# Nanobody variants against the HscB J domain

The target was the J domain of the co-chaperone protein HscB homolog from Aeromonas salmonicida.

Target sequence: NHFELFGLVEGFELDTRKLADTYRQLQTQFHPDRFATAPEREQLVAVQRAAQINDAYTTLKTPLRRAEYLLSL

Starting nanobody: QVQLVETGGGLVQPGGSLRLSCAASGFTFSLYGMGWARQVPGKGLEWVSRINFGGSTYYQDSVKGRFTISRDNAKSTVYLQMNSLKPEDTAVYYCAKDLDDDDGRYDLWGQGTQVTVSS

Co-folded model of the target and the binder:
């Protein structure tokens, strides 16, 4: 789940600094340009990883969306 | 081609330690989560530990504090450090590659390495 992706404890209260710092690290590590020489299927996986990271971040950084996400678990 | 190879198993006394290694080839290792599962004789396969593509780690309750999963993306290798081993840890340990959807489904398995904890 999204909390697992960022190494966070599941809950309403979270360390927003850790969330932001981890997001920056993951965005750098999984930027699609880093995988441009990989086979085409894996280039698509890299795009999926970047999208997963962005979706998880936008879901968790906003208190309302975070609360909705927690209820869906 | 696409392959996972486990090493590091063996016979060890209770309280001892072993380090399992799993060398991966044929895919871009850093894009995928990895895990360890074990087959205890006479029982089904049970998960032991996993590490996601971002490096976060998870453990079955029975191994927390004793086992440590880690990965070295430069060497395409995942490790399981097993400390304070108990007889109930005796099993064949398998390395596994996660699917690209991060839901704990594994699409590639190694051959397994035997770990035996006995006095």

The site was mostly helical, mixing hydrophobic target residues such as Leu5, Leu26, Phe30, Phe35 and Val45 with charged ones such as Glu4, Arg41, Glu42 and Arg49. All structures and binding effects here were predicted from computer models, not measured.

Numbering is sequential along each chain and follows no antibody scheme. Each trial mutated the current lead, meaning the best binder so far, and was compared with it.

## Trial 1: Y58N and D100Q

Y58N in CDR2 and D100Q in CDR3 left predicted affinity about the same. One replaced an aromatic ring with a small amide, and the other removed a negative charge. Neither the start nor the variant could be placed reliably on the target, so contacts could not be compared. The start remained the current lead.

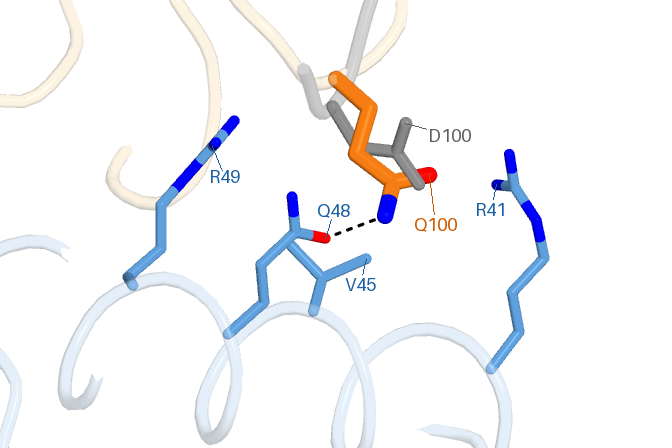
D100Q is shown with the old side chain in gray, the new one in orange, and target Arg41, Val45, Gln48 and Arg49 in blue. Throughout, dashed lines are the polar contacts of just the one model drawn; the discussion ignores those that don't recur across predictions.

## Trial 2: F27G and N52R

F27G in CDR1 with N52R in CDR2 gave a predicted loss. Removing a ring may have loosened CDR1, or the long, charged arginine may have fitted poorly, but no dependable model was available to check either idea.

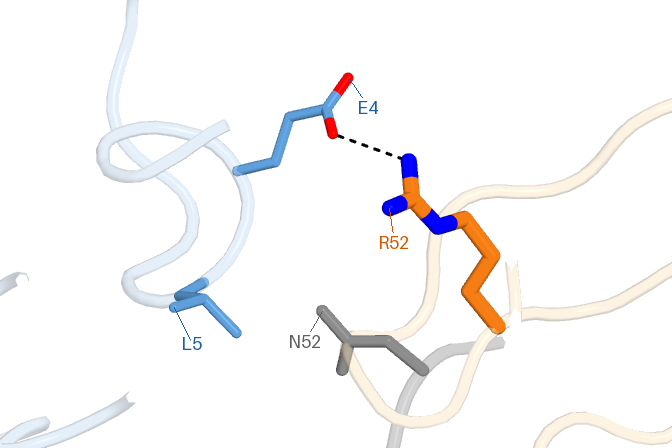
N52R is shown with target Glu4 and Leu5.

## Trial 3: L31I and Y58I

L31I in CDR1 and Y58I in CDR2 together scored below the start. Both introduced branching next to the backbone, which can restrict a loop's shape. With the binding geometry still uncertain, the cause remained open.

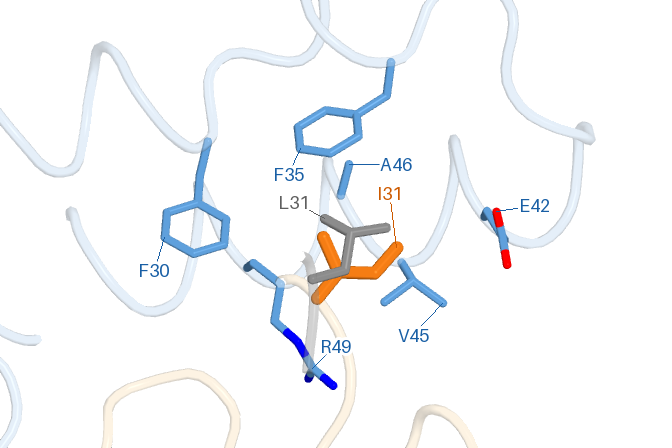
L31I appears among target Phe30, Phe35, Glu42, Val45, Ala46 and Arg49.

## Trial 4: F53Q

F53Q was expected to reduce affinity. No trustworthy contacts were available, but this single change from an aromatic ring to a polar amide suggested that this CDR2 position favored a hydrophobic side chain.

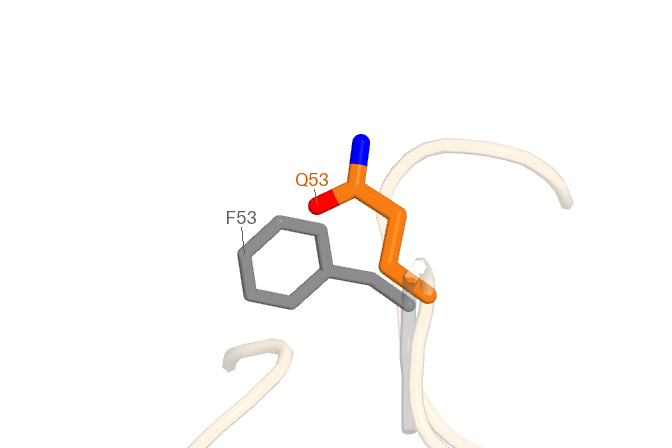
F53Q is shown with the old binder laid onto the new pose and no target residue near enough to draw.

## Trial 5: F53L and G54W

With F53L and G54W, the modelled interaction got weaker. The pair shrank one CDR2 side chain and put a very bulky one beside it. The models again settled on no clear arrangement, and the start stayed in the lead.

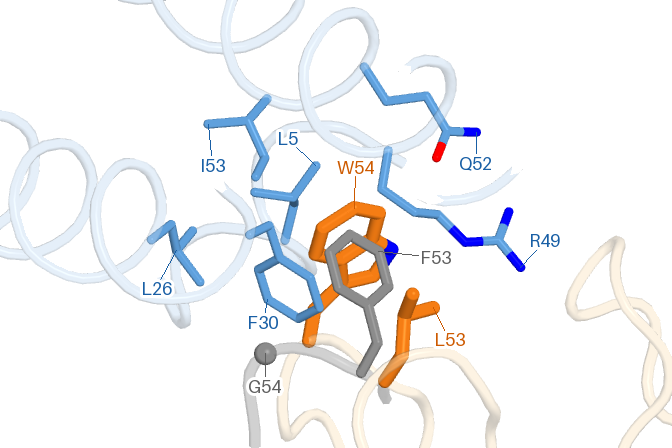
F53L and G54W are shown with target Leu5, Leu26, Phe30, Arg49, Gln52 and Ile53.

## Trial 6: G54T

G54T produced a large predicted gain. Where the glycine design had lacked a reliable placement, binder Thr54 now hydrogen-bonded to the backbone of target Leu5 and packed against target Leu5 and Leu26.

Threonine carries both a hydroxyl and a methyl group, which probably suited a spot where an exposed backbone lay beside hydrophobic side chains. It may also have steadied CDR2. This variant became the current lead.

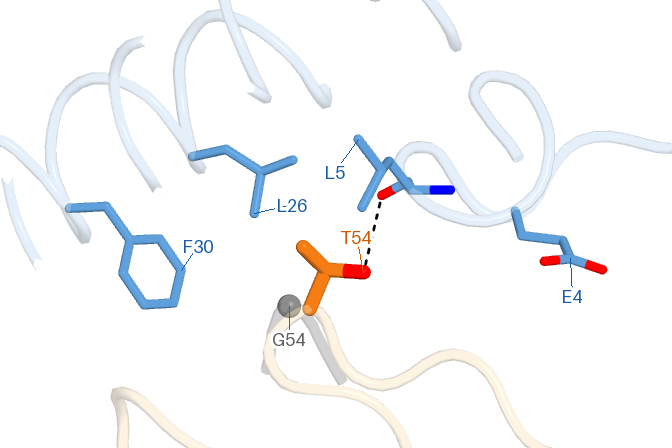
G54T is shown with target Glu4, Leu5, Leu26 and Phe30.

## Trial 7: S30V and Y58F

S30V with Y58F was expected to enhance affinity. In CDR1, binder Ser30 had only grazed target Phe30 and Phe35, whereas valine packed against both rings. In CDR2, binder Phe58 still rested on target Glu4 but lacked tyrosine's hydrogen bond to it.

Better hydrophobic contact by the valine was a plausible explanation, although neither mutation was tested alone. Both were carried forward.

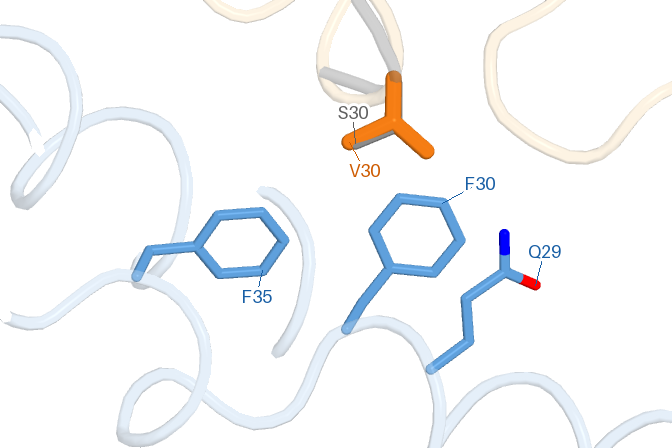
S30V appears beside target Gln29, Phe30 and Phe35.

## Trial 8: F53L and T54V

F53L with T54V scored far below the current lead. Binder Phe53 had packed against target Leu5, Phe30, Arg49 and Ile53, and leucine offered less surface for that job. Valine resembles threonine in shape but has no hydroxyl to bond with the backbone of target Leu5. Either change could have mattered, and the variant had no reliable placement.

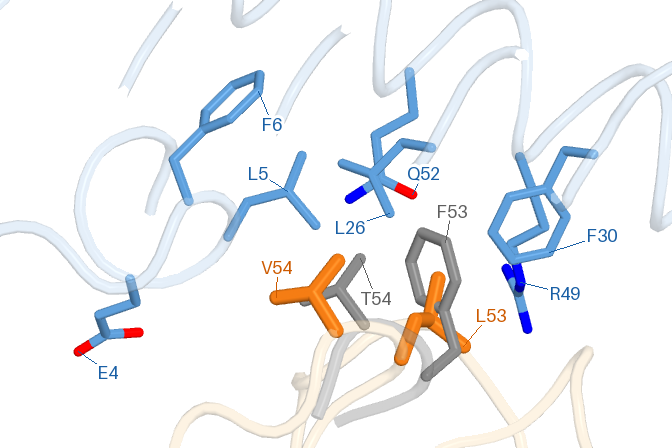
F53L and T54V are shown with target residues including Leu5, Leu26, Phe30 and Arg49.

## Trial 9: F58L

F58L left the modelled interaction essentially unchanged. Leucine lost the ring's steady contact with target Glu4, while binder Ser56 gained packing on that residue and binder Tyr32 on target Glu42. Either the ring contributed little or these adjustments made up for it. The current lead kept Phe58.

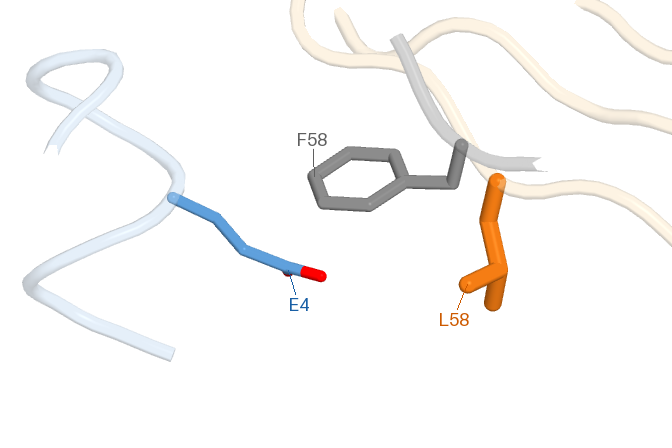
F58L is shown beside target Glu4.

## Trial 10: R50V and F53D

A large predicted loss followed R50V and F53D in CDR2. Binder Arg50 had formed a salt bridge with target Glu4, which valine cannot make. Aspartate put a charge where binder Phe53 had met a largely hydrophobic surface. Both changes looked costly, but the variant's position on the target was too uncertain to interpret.

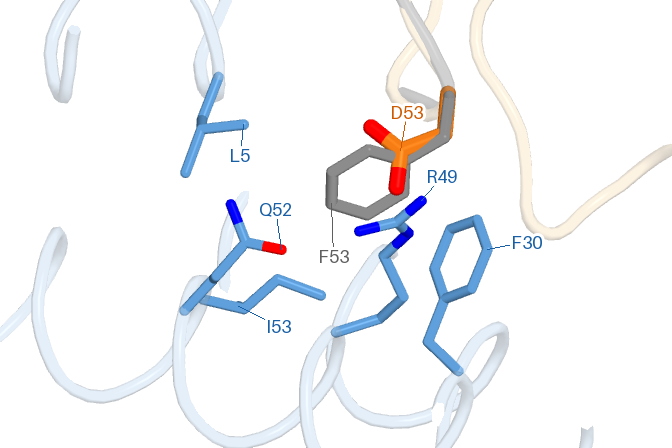
F53D is shown with target Leu5, Phe30, Arg49, Gln52 and Ile53, with the variant laid onto the earlier design's pose.

## Trial 11: L31Y and T54V

L31Y with T54V made the modelled interaction much weaker. Binder Leu31 had nestled among target Phe30, Phe35, Glu42, Val45 and Ala46, with its backbone hydrogen-bonded to target Arg49. Tyrosine may have been too large for that space, and T54V again removed a hydrogen-bonding hydroxyl. No dependable complex emerged, and the two effects could not be separated.

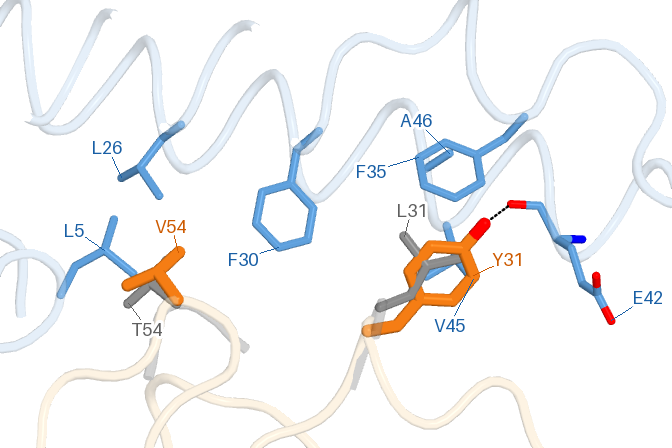
L31Y and T54V appear with target Leu5, Leu26, Phe30, Phe35, Glu42, Val45 and Ala46.

## Trial 12: Y32K and F53Y

Y32K and F53Y were expected to reduce affinity sharply. In CDR1, binder Tyr32 had hydrogen-bonded to target Glu42 and packed on target Val45. Lysine might pair with glutamate but lacks a flat packing surface, while F53Y may have pushed a hydroxyl into tight, nonpolar surroundings. Both ideas stayed tentative because the variant could not be positioned with confidence.

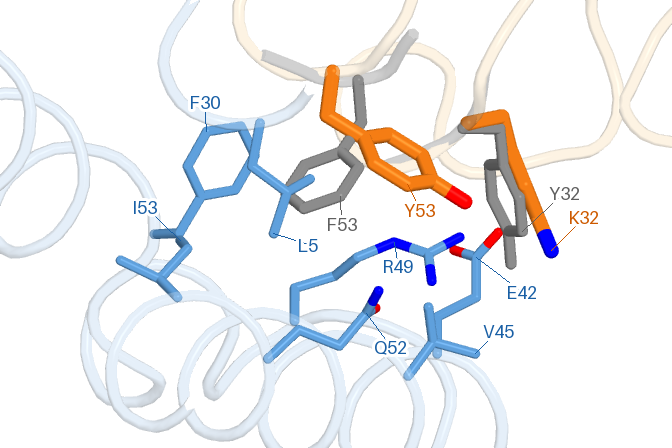
Y32K and F53Y are overlaid on the earlier design's pose, with target residues including Leu5, Phe30, Glu42 and Val45.

## Trial 13: T28Y

T28Y scored about level with the current lead. In CDR1, binder Thr28 had packed on target Phe35 and hydrogen-bonded to target Glu42 through both side chain and backbone. Tyrosine kept the backbone bond and spread across target Phe35, Ala38, Pro39 and Glu42.

However, the side-chain bond disappeared, as did the salt bridge from binder Arg50 to target Glu4. These changes apparently offset the extra packing, and the mutation was not kept.

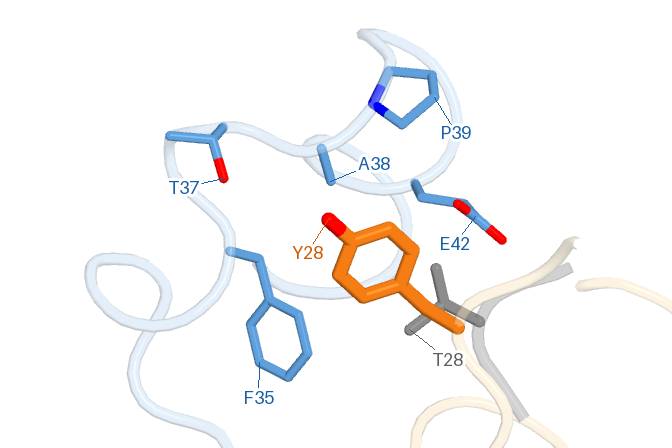
T28Y is shown with target Phe35, Thr37, Ala38, Pro39 and Glu42.

## Trial 14: T28Y and T54G

Combining T28Y with T54G gave a predicted loss. Binder Gly54 only brushed target Leu26, without threonine's hydrogen bond and packing at target Leu5. Binder Tyr28 packed as in the previous trial but made no hydrogen bond to target Glu42. Elsewhere, binder Val30 gained contact with target Gln29, and binder Tyr32 lost its packing on target Val45.

Because T28Y alone had been neutral, the comparison pointed to the removal of binder Thr54 as the likely cause.

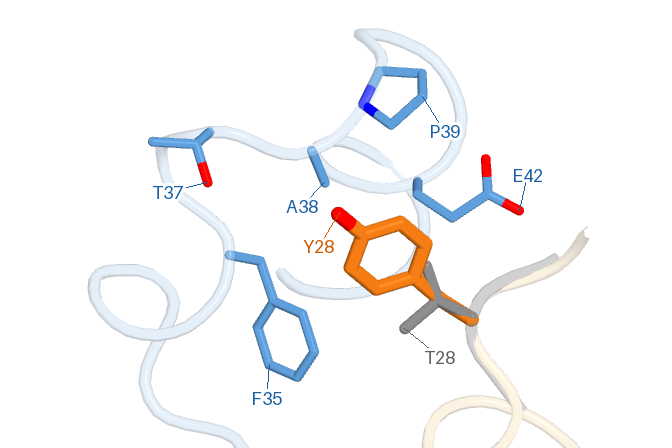
T28Y in this variant appears with target Phe35, Thr37, Ala38, Pro39 and Glu42.

## Trial 15: L31H and S56T

L31H with S56T scored far below the current lead. Histidine brought a polar ring to the mostly hydrophobic surroundings of binder Leu31. In CDR2, binder Ser56 had hydrogen-bonded to the backbone of target Glu4 and Gly7, and threonine's extra methyl might have disturbed that geometry. The model was too uncertain to show what replaced these contacts.

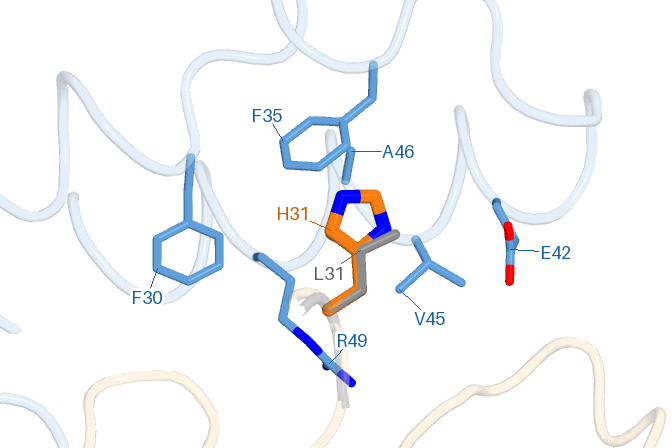
L31H is overlaid on the earlier design's pose, with target Phe30, Phe35, Glu42, Val45, Ala46 and Arg49.

## Trial 16: L99D and D101N

With L99D and D101N in CDR3, the modelled interaction got much stronger. Binder Leu99 had made no lasting contact, and Asp99 only grazed target Arg49. Binder Asp101 had brushed that same arginine, while Asn101 lightly touched it and target Gln48. These contacts alone explained little.

The neighbors changed more: binder Asp100 gained a salt bridge with target Arg41, and binder Asp102 a hydrogen bond to target Gln52, although binder Tyr32 lost its bond to target Glu42. Moving a negative charge along the loop may have let it settle more favorably against the target. Both mutations entered the current lead.

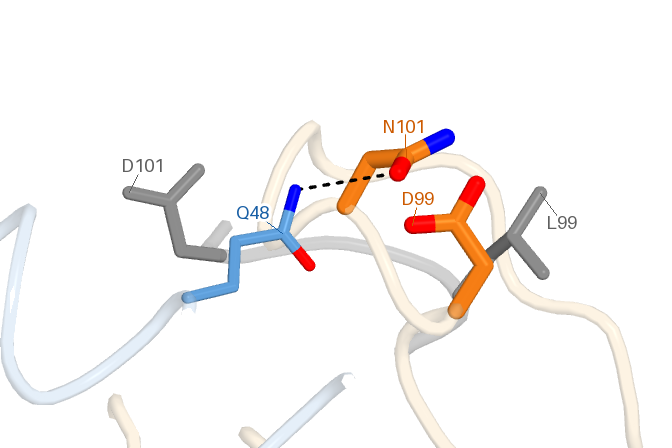
L99D and D101N are shown with target Gln48, with the old binder laid onto the new pose.

## Trial 17: L31V and D99E

L31V with D99E brought a large predicted loss. Binder Val31 kept most of leucine's contacts, exchanging target Glu42 for Phe30, and binder Glu99 grazed target Arg49 as aspartate had. Binder Thr28 and Tyr32 gained contacts with target Glu42, but binder Asp102 lost its hydrogen bond to target Gln52.

The shorter valine may have fitted less snugly, or the longer glutamate may have shifted CDR3. The contacts did not account for the size of the loss.

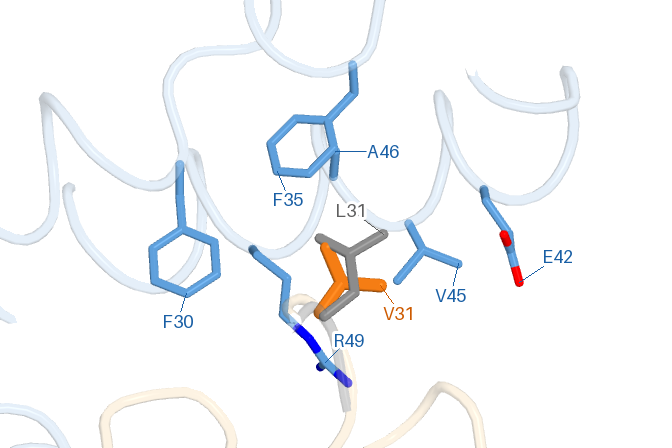
L31V is shown among target Phe30, Phe35, Glu42, Val45, Ala46 and Arg49.

## The resulting design: S30V, G54T, Y58F, L99D and D101N

The best design overall came from trial 16. It scored far above the start and had a confidently predicted interface.

Final sequence: QVQLVETGGGLVQPGGSLRLSCAASGFTFVLYGMGWARQVPGKGLEWVSRINFTGSTFYQDSVKGRFTISRDNAKSTVYLQMNSLKPEDTAVYYCAKDDDNDDGRYDLWGQGTQVTVSS

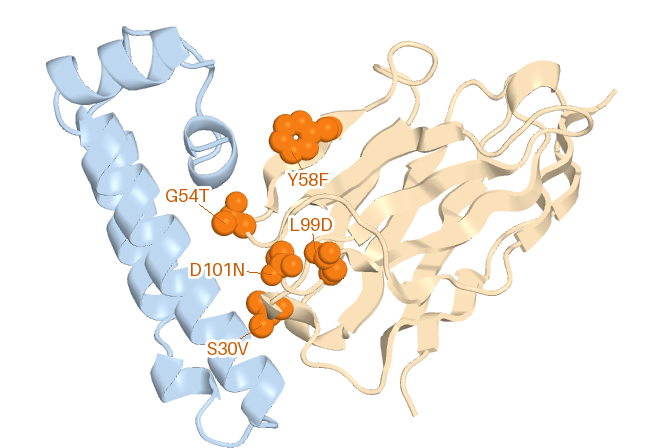
The whole final complex is shown with the target in pale blue, the binder in pale orange, and side chains that differ from the start as orange spheres.

## What this target wants from a binder

The predictions favored a closely fitted hydrophobic center. Binder Phe53 lay against target Leu5, Phe30 and Ile53, while binder Val30 and Leu31 together covered target Phe30, Phe35, Val45 and Ala46. The clearest single preference was for binder Thr54, a small side chain able both to pack and to hydrogen-bond with the target backbone.

Around that center, the favored design supplied polar partners: binder Arg50 and Ser56 for target Glu4, binder Thr28 for target Glu42, and binder Asp100 and Asp102 for target Arg41 and Gln52. Those CDR3 contacts appeared with Asp99 and Asn101 in the loop. Binder positions 28 and 58 tolerated some variation.

The predictions argued against glycine at binder position 54 and against replacing binder Phe53 or Leu31, even with similar side chains. Every such variant scored below its lead, although most carried a second mutation that may have contributed.